# Redesigning a minibinder against a 3-keto-5-aminohexanoate cleavage enzyme

The target was the 3-keto-5-aminohexanoate cleavage enzyme from Pseudovibrio. The site consisted mostly of loops, rich in arginine and carrying an accessible tyrosine, with further charged residues supplied by helices.

Target sequence: MTKRLIMSAPNGARRGKADHPQLPVTIEDVVACAVNVEAEGADALHAHVRGAEGQHVLDAGLYKELILEVTAKCPELAVQITTEAVGRYSAQEQYDVVAAVEPEAVSVAMREMAPEGGDMDLARRFYHEAKDAGRAVQHILYAPEDVARLDLLMGEGVVPAGYGSQLYVLGRYAKDQESDPRDLLGFLSARDAAAHIAQDNPFMLCAFGRAETACGALAFGHGGHARIGFENSLWHGTGKLARDNAERIQVVSHIRSEMGYEGAVSRGDVLKVLGKPQ

Starting binder, a helical protein of 91 residues: SMKNFTKEEKKEVKKKQKKVIKLFMEILKGIDEEDKKELKKYAEKIIGDVSNSNISPMIDYVEYEGDKFPELADALYDLNDLVRSYEKKHS

The two are predicted to dock like this:
């Protein structure tokens, strides 16, 4: 039986302590959170770094510090950084922070690195250099159309063959930021129709709002993985505010266990799910 | 893309685009030059053919500004919900 992975996403770009007092903002907060979520069953950590005013930043020094400090406390926990643009960072700036940090794992929004009308030579260079460096890249996708576009980019050679680990994001752009679990099926249909994305390329799901648990369980049932945490939802499926990120991981880890999807997995196998080339 | 939208669907999208443009122009009067630069960059994309993928960066920008533009944010979500709905219908 193949273990389903849980990645903790504890902070994100937009929420802060005013939204939840246990939302980690500082690197110290994130390190403490990492210890607790690993203890509850998280296999990986997806983390943002924040500047002095609590804002999401693409800062190489802060990302290097985050990776170093988390790895020191949690040597078996895979760490993924993000190039999230927040409407401000260019594809070149995203490229530059990855080149400076040299992370083991990074999530990159396809819409942001390879936008329509963008610099496809830059995008090609980014993806091919990342693959050649052995870096795990997870493509952030927001709609079935993005899956089809990733497939096109693979066919054109902008994204290397076989470099197709995907994150399906539900509910991000819904007005109330509540996810419909059925939307996963549209992503999977688009993947099944793909000419270049292999069906055995891994996928993970994250979902905004109260349906996060339900969406994660549905992903587990379809052979996918789940990203869980305060970046996407502060709440349990009941609508109750979660105590902290560790409590969210505890709930989803218990469901994974009850569904029969526990098992041994190496840190290296976790990185393969996050998009490390083989 | 609106290419597969019906005439009536395009008409409904245009109504919401007009609201976004109106709010956008009002906001430009009262914001600093750096915010103007970013918002102007996105305005060109929402005047014509829109899609979930070209509306979303403007939503990202407005949200990152920490609720400075709540009416514009609401109008962008209304537009995006409608466009997403029609894209889904015609996919």
């Amino acid at each position: 039986m193949t273990k389903r992975l849980i990645m903790s996403a504890p902070n994100g770009a937009r929420r802060g302590k005013a939204d939840h007092p246990q939302l980690p903002v500082t690197i110290e907060d994130v390190v403490a959170c990492a210890v607790n979520v690993e203890a509850e069953g998280a296999d990986a950590l997806h983390a943002h770094v924040r500047g002095a005013e609590g804002q999401h930043v693409l800062d190489a020094g802060l990302y290097k510090e985050l990776i170093l400090e988390v790895t020191a406390k949690c040597p078996e926990l895979a760490v993924q950084i993000t190039t999230e643009a927040v409407g401000r960072y260019s594809a070149q700036e995203q490229y530059d922070v990855v080149a400076a940090v040299e992370p083991e794992a990074v999530s990159v929004a396809m819409r942001e690195m390879a936008p329509e009308g963008g610099d496809m030579d830059l995008a090609r260079r980014f993806y091919h250099e990342a693959k050649d460096a052995g870096r795990a890249v997870q493509h952030i996708l927001y709609a079935p159309e993005d899956v089809a576009r990733l497939d096109l980019l693979m066919g054109e050679g902008v994204v290397p063959a076989g470099y197709g680990s995907q994150l399906y994001v539900l509910g991000r752009y819904a007005k109330d930021q509540e996810s419909d679990p059925r939307d996963l099926l549209g992503f999977l249909s688009a993947r099944d129709a793909a000419a270049h994305i292999a069906q055995d390329n891994p996928f993970m799901l994250c979902a905004f709002g109260r349906a996060e648990t339900a969406c994660g369980a549905l992903a587990f049932g379809h052979g996918g993985h789940a990203r869980i945490g305060f970046e996407n939802s502060l709440w349990h499926g009941t609508g109750k505010l979660a105590r902290d990120n560790a409590e969210r991981i505890q709930v989803v880890s218990h469901i994974r266990s009850e569904m029969g999807y526990e098992g041994a997995v190496s840190r290296g196998d976790v990185l393969k799910v996050l998009g490390k080339p083989q | 893309s609106m290419k597969n939208f019906t005439k009536e669907e395009k008409k409904e999208v245009k109504k919401k685009q007009k609201k976004v443009i109106k709010l956008f122009m009002e906001i430009l009067k009262g914001i600093d030059e750096e915010d103007k630069k970013e918002l102007k960059k996105y305005a060109e994309k929402i005047i014509g053919d829109v899609s979930n993928s070209n509306i979303s960066p403007m939503i990202d920008y407005v949200e990152y500004e920490g609720d400075k533009f709540p009416e514009l944010a609401d109008a962008l979500y209304d537009l995006n919900d409608l466009v997403r709905s029609y894209e889904k219908k015609h996919s």

All structures and changes in binding described here came from computation, and none was measured.

At the start, binder helix 3 lay against target R111, R172, Y173 and the V86–R88 loop. Helix 2 reached that same loop, while helix 4 met target Y173–K175 and D183. Each trial altered the working design, meaning the best one so far, and was compared with it.

## Trial 1: D60S, Y77W, D81Q, R84L

Together, D60S, Y77W, D81Q and R84L gave a much poorer predicted binder, which could not be placed reliably on the target. Binder D60 had formed a salt bridge with target R172 and a hydrogen bond with Y173, though it sat near the like-charged E112. Binder Y77 had rested against target Y173–K175, while D81 and R84 made only glancing contact. Losing the carboxylate or enlarging the ring may have disturbed the hold on that loop, but neither was tested alone.

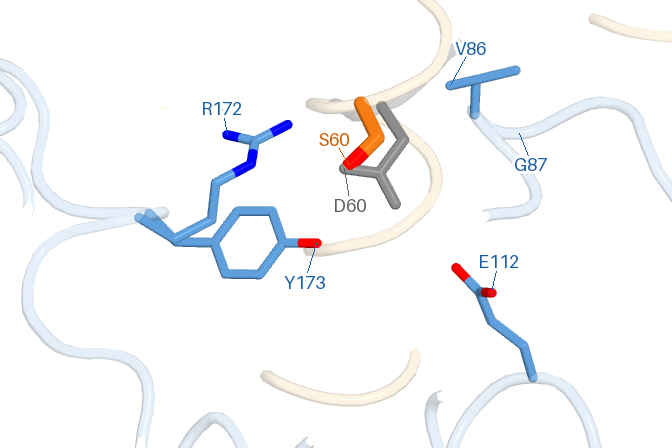
Binder D60S, laid onto the earlier pose near target E112, R172 and Y173, with the old side chain gray, the new one orange and target residues blue. Each close-up shows one of several predicted models, with close polar atoms joined by dashes; only those that persist from model to model count as bonds in the text.

## Trial 2: S56G, E63Q, Y64F, D81V

The variant carrying S56G, E63Q, Y64F and D81V was also a far poorer predicted binder. On helix 3, S56 had hydrogen-bonded to target R111, E63 had paired with target R14 and R172, and Y64 had hydrogen-bonded to the backbone of target H56. Binder D81 had been peripheral. Two hydroxyls and two charges disappeared at once, and without a dependable pose the loss could not be assigned to any one of them.

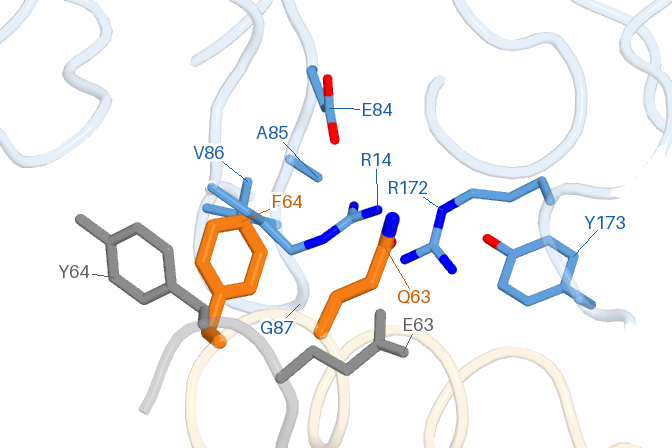
Binder E63Q and Y64F, superimposed on the earlier pose beside target R14, V86, R172 and Y173.

## Trial 3: E38W, D60A, E63K, Y64F

Combining E38W, D60A, E63K and Y64F made a much poorer predicted binder, again with no trustworthy placement. Binder E38 had lacked a steady contact, but D60 and E63 were the two acids paired with target R172. Removing one charge and reversing the other plausibly suited this basic patch badly, and the binder also lost the hydroxyl of Y64.

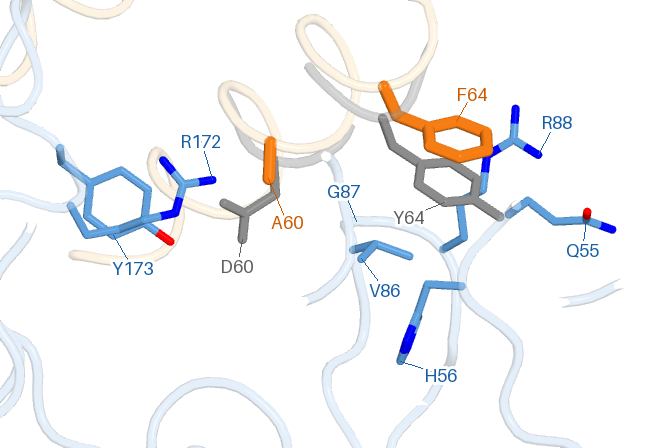
Binder D60A and Y64F on the earlier pose, with target H56, V86, R88, R172 and Y173.

## Trial 4: E65D

E65D alone produced a far poorer predicted binder. This helix 3 residue formed a salt bridge with target R88 both before and after. Elsewhere, however, binder N52 lost its hydrogen bond to target R111, and binder S53 stopped packing against it. Aspartate is one methylene shorter, so keeping the bridge may have tugged the helix, although the contacts did not fully explain so large a drop.

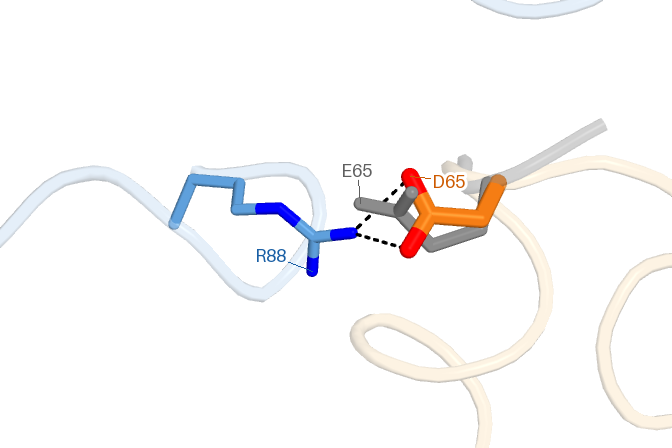
Binder E65D beside target R88.

## Trial 5: D35L, E38K, S53F, K88I

With D35L, E38K, S53F and K88I, the design became a much poorer predicted binder whose position was uncertain. Neither helix 2 acid had touched the target consistently. Binder S53 had lain against target R111, and binder K88 had formed a salt bridge with target D183. Crowding by the phenylalanine and loss of that charge pair were both possible causes. The starting sequence remained the working design.

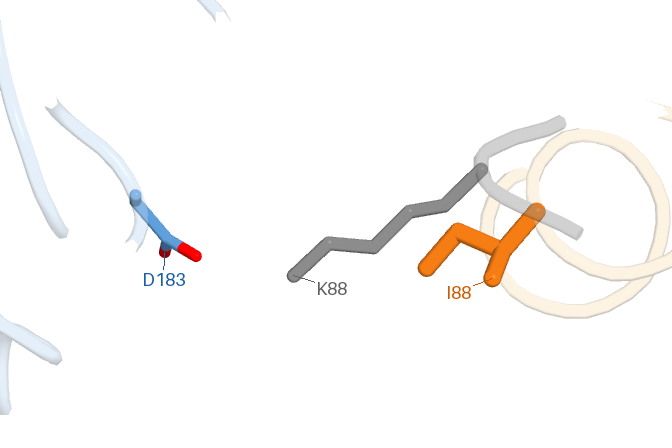
Binder K88I near target D183.

## Trial 6: K7E, Y42H, S56G, P57M

K7E, Y42H, S56G and P57M yielded a better predicted binder, which became the working design. In helix 3, P57 had only brushed target G87, whereas M57 packed against target R111. Methionine can lie along an arginine side chain, and it restores the backbone hydrogen-bond donor that proline lacks. Binder N52 also gained contacts with target A143 and E145.

There were losses too. Binder G56 gave up the serine's hydrogen bond to target R111, and H42 did not keep the tyrosine's bond to the backbone of target G87. Binder position 7 had no steady contact either way. P57M was an attractive explanation for the gain, but it was not isolated.

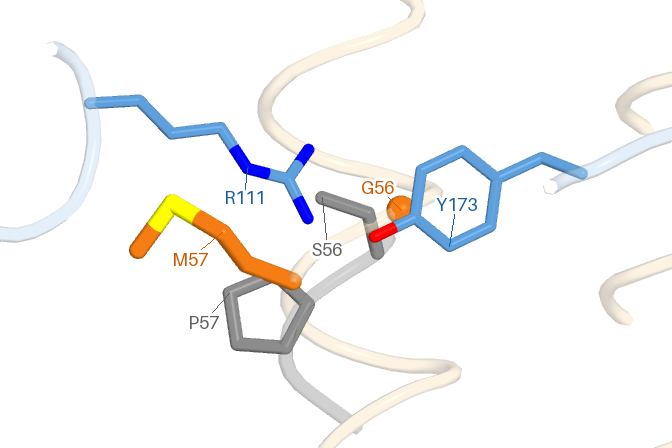
Binder S56G and P57M with target R111 and Y173.

## Trial 7: I59Y, E63D, D74T, K88Q

A far poorer predicted binder resulted from I59Y, E63D, D74T and K88Q, and no reliable complex emerged. Binder I59 had packed against target Y173, where a tyrosine may have been too bulky. E63D shortened an acid paired with target R172, and K88Q removed the charge that had bridged target D180 and D183. Binder D74 had merely grazed target K175. The four effects could not be separated.

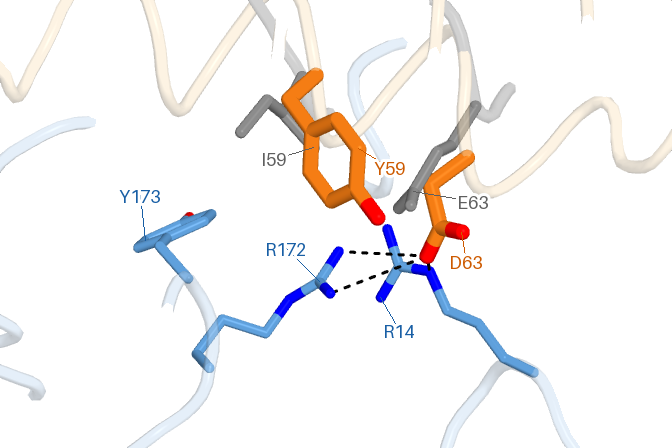
Binder E63D and I59Y among target R14, R172 and Y173.

## Trial 8: M57F, E63M, N80D, D81E

Introducing M57F, E63M, N80D and D81E gave a much poorer predicted binder, in a shifted pose. Binder F57 lay against target A85, G87 and R88 instead of R111, while M63 exchanged the salt bridge with target R172 for packing against R14. On helix 4, positions 80 and 81 lost their hydrogen bonds to the backbone of target Y173 and K175. The new packing apparently did not make up for what had been displaced.

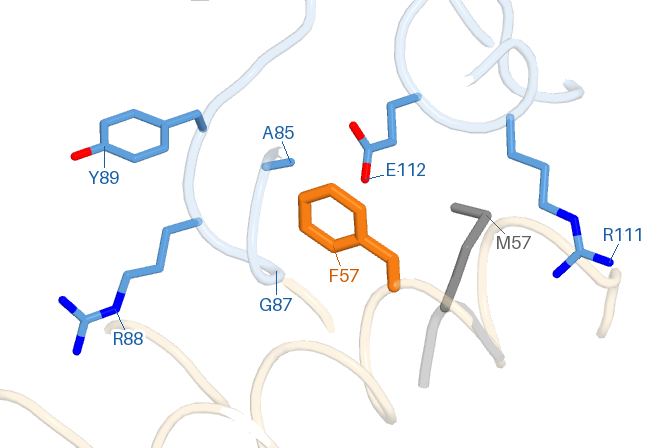
Binder M57F with target A85, G87, R88 and R111.

## Trial 9: E8K, Q17L, E38Y, S53A

The set E8K, Q17L, E38Y and S53A made a better predicted binder and was carried forward. Where binder E38 had had no steady partner, Y38 packed against target R88 and hydrogen-bonded to its backbone. More of helix 2 joined in, as E34 paired with target R88 and H42 bonded to the backbone of target G87.

Binder A53 settled against target R111, although N52 lost its contacts with target A143 and E145. The two helix 1 substitutions made no lasting contact. The closer engagement of helix 2 seemed a likely contributor, possibly helped by alanine's preference for helices.

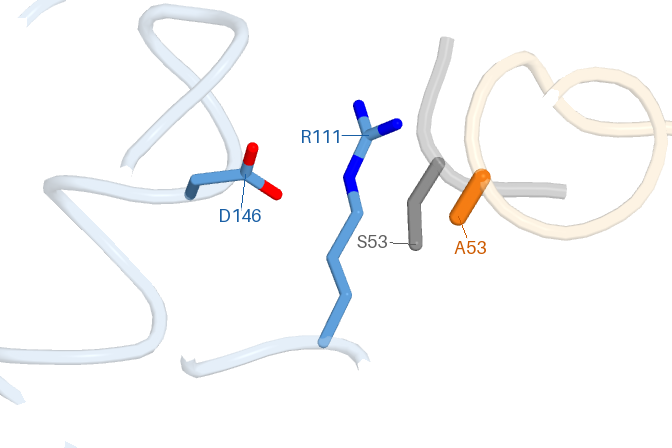
Binder S53A near target R111 and D146.

## Trial 10: E87T

On its own, E87T gave a better predicted binder, and it entered the working design. Binder E87, on helix 4, had held a negative charge close to target E145. The smaller, neutral threonine packed against that glutamate instead. Relief of repulsion was the simplest reading, and the gain came even though binder N52 lost its hydrogen bond to target R111.

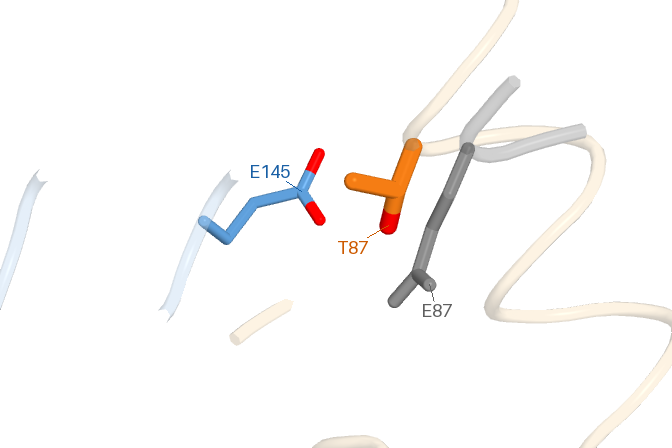
Binder E87T beside target E145.

## Trial 11: K14L, D49N, A53S, G56S

K14L, D49N, A53S and G56S left predicted binding about the same and were not kept. Binder S56 recovered its hydrogen bond to target R111 and its packing against Y173, and the binder's loop residue N49 bonded to target E116. Binder position 53 touched target R111 as either residue, while position 14 had no steady contact. The extra hydrogen bonds brought no net benefit, perhaps because they merely replaced bonds to water.

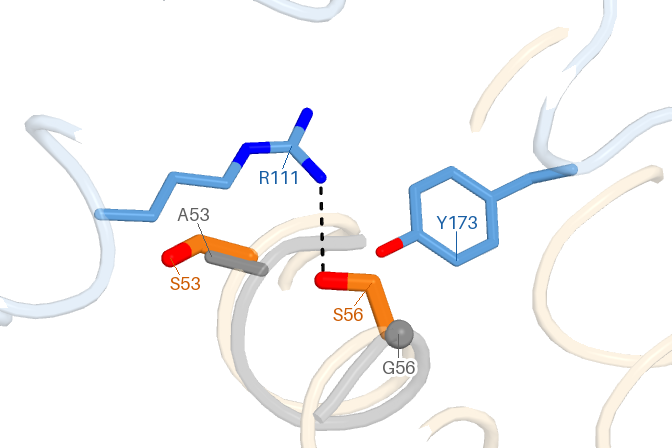
Binder G56S and A53S with target R111 and Y173.

## Trial 12: E63R

The charge reversal E63R gave a comparable predicted binder, so the working design kept its glutamate. The arginine lost the salt bridge to target R172 and came near the positive R14, but it also packed against R14 and hydrogen-bonded to target Q177. Either these changes balanced or the bridge had contributed little. In this background, binder position 63 did not need an acid.

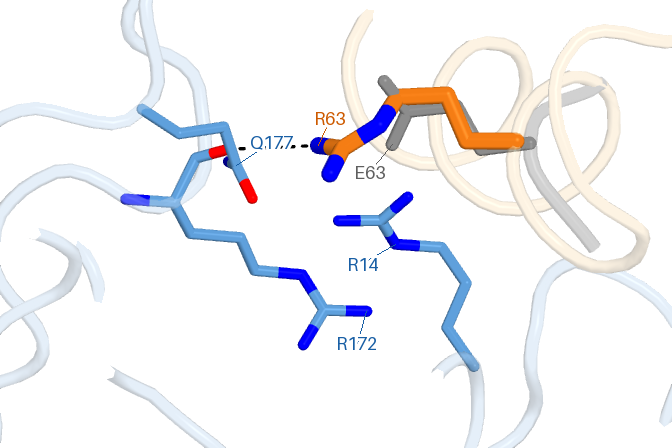
Binder E63R among target R14, R172 and Q177.

## Trial 13: K45M

K45M made neither a better nor a poorer predicted binder and was set aside. This helix 2 position had no persistent target contact as lysine or methionine, which fitted the lack of effect.

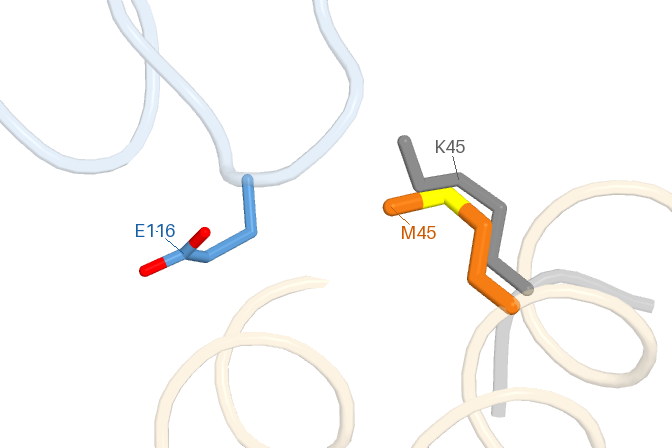
Binder K45M with target E116.

## Trial 14: Y38E, H42F, G56S, T87E

The combination of Y38E, H42F, G56S and T87E was a poorer predicted binder and was dropped. Binder positions 38 and 42 let go of target R88 and G87, binder E87 again approached target E145, and M57 lost its packing against target R111. Several contacts appeared, including binder S56 against target Y173, but they evidently fell short. The result agreed with trials 9 and 10 without showing which substitution cost most.

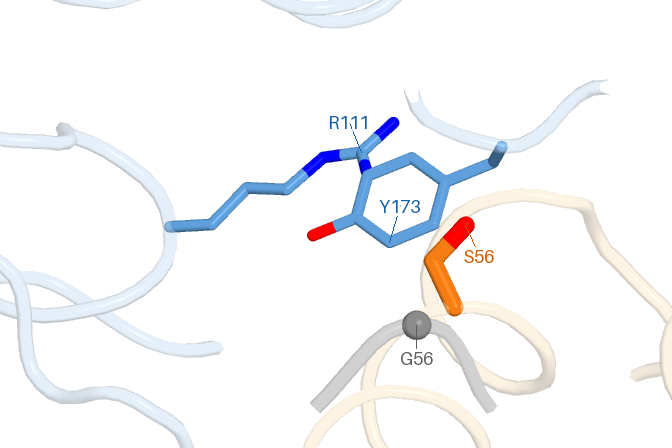
Binder G56S near target R111 and Y173.

## Trial 15: N52Q, A53S, Y64T, R84K

After N52Q, A53S, Y64T and R84K, predicted binding was essentially unchanged, and the working design stood. Binder Y64 had bonded to the backbone of target H56 and packed against V86 and R88, whereas T64 scarcely reached the target. The bridge from binder K88 to target D183 also vanished. Binder positions 52 and 84 stayed marginal, and 53 still met target R111. The contacts did not explain why these losses were tolerated.

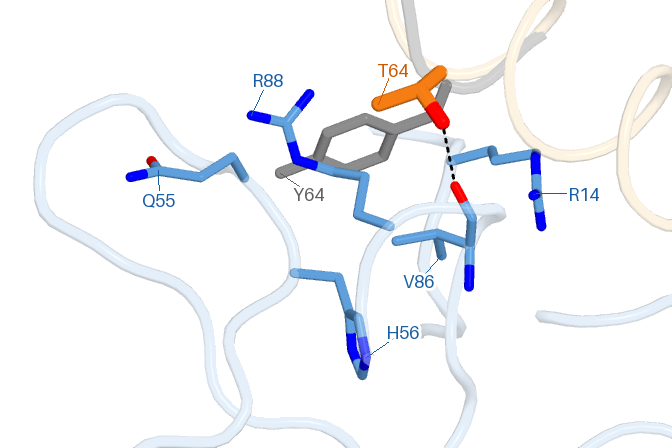
Binder Y64T with target R14, H56, V86 and R88.

## The final design and what the target wants

The best design came from trial 10 and was a far better predicted binder than the start, with a confidently modelled interface. It carried K7E, E8K, Q17L, E38Y, Y42H, S53A, S56G, P57M and E87T.

Final sequence: SMKNFTEKEKKEVKKKLKKVIKLFMEILKGIDEEDKKYLKKHAEKIIGDVSNANIGMMIDYVEYEGDKFPELADALYDLNDLVRSYTKKHS

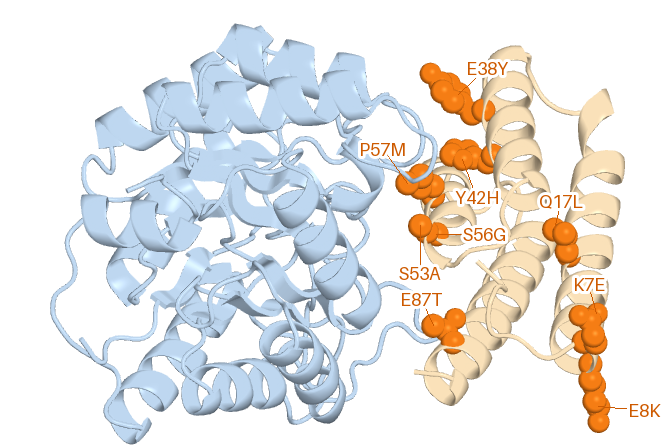
The final complex, with the target pale blue, the binder pale orange and side chains that differ from the start as orange spheres.

The predictions favored a binder that covered three patches. Target R111 was met by a small residue at binder position 53 and a flexible methionine at 57. The target's V86–R88 loop was held by binder E34 and the rings of Y38, H42, Y61 and Y64. The target's R172–K175 loop took hydrophobic packing from binder I59 and Y77 and charge pairing from D60, E63 and D78. Most of these preferences rested on contacts or grouped substitutions. The clearest single-residue lessons were to put a neutral threonine at binder position 87, opposite target E145, and, at least in the starting background, to keep glutamate over aspartate at 65.

The predictions disfavored an acid facing target E145, along with combinations that removed binder D60 or put aromatic rings at 53, 57 or 59. Binder positions 45, 56, 63 and 64 tolerated some change, so a hydrogen bond or salt bridge in a model was not by itself evidence that predicted binding depended on it.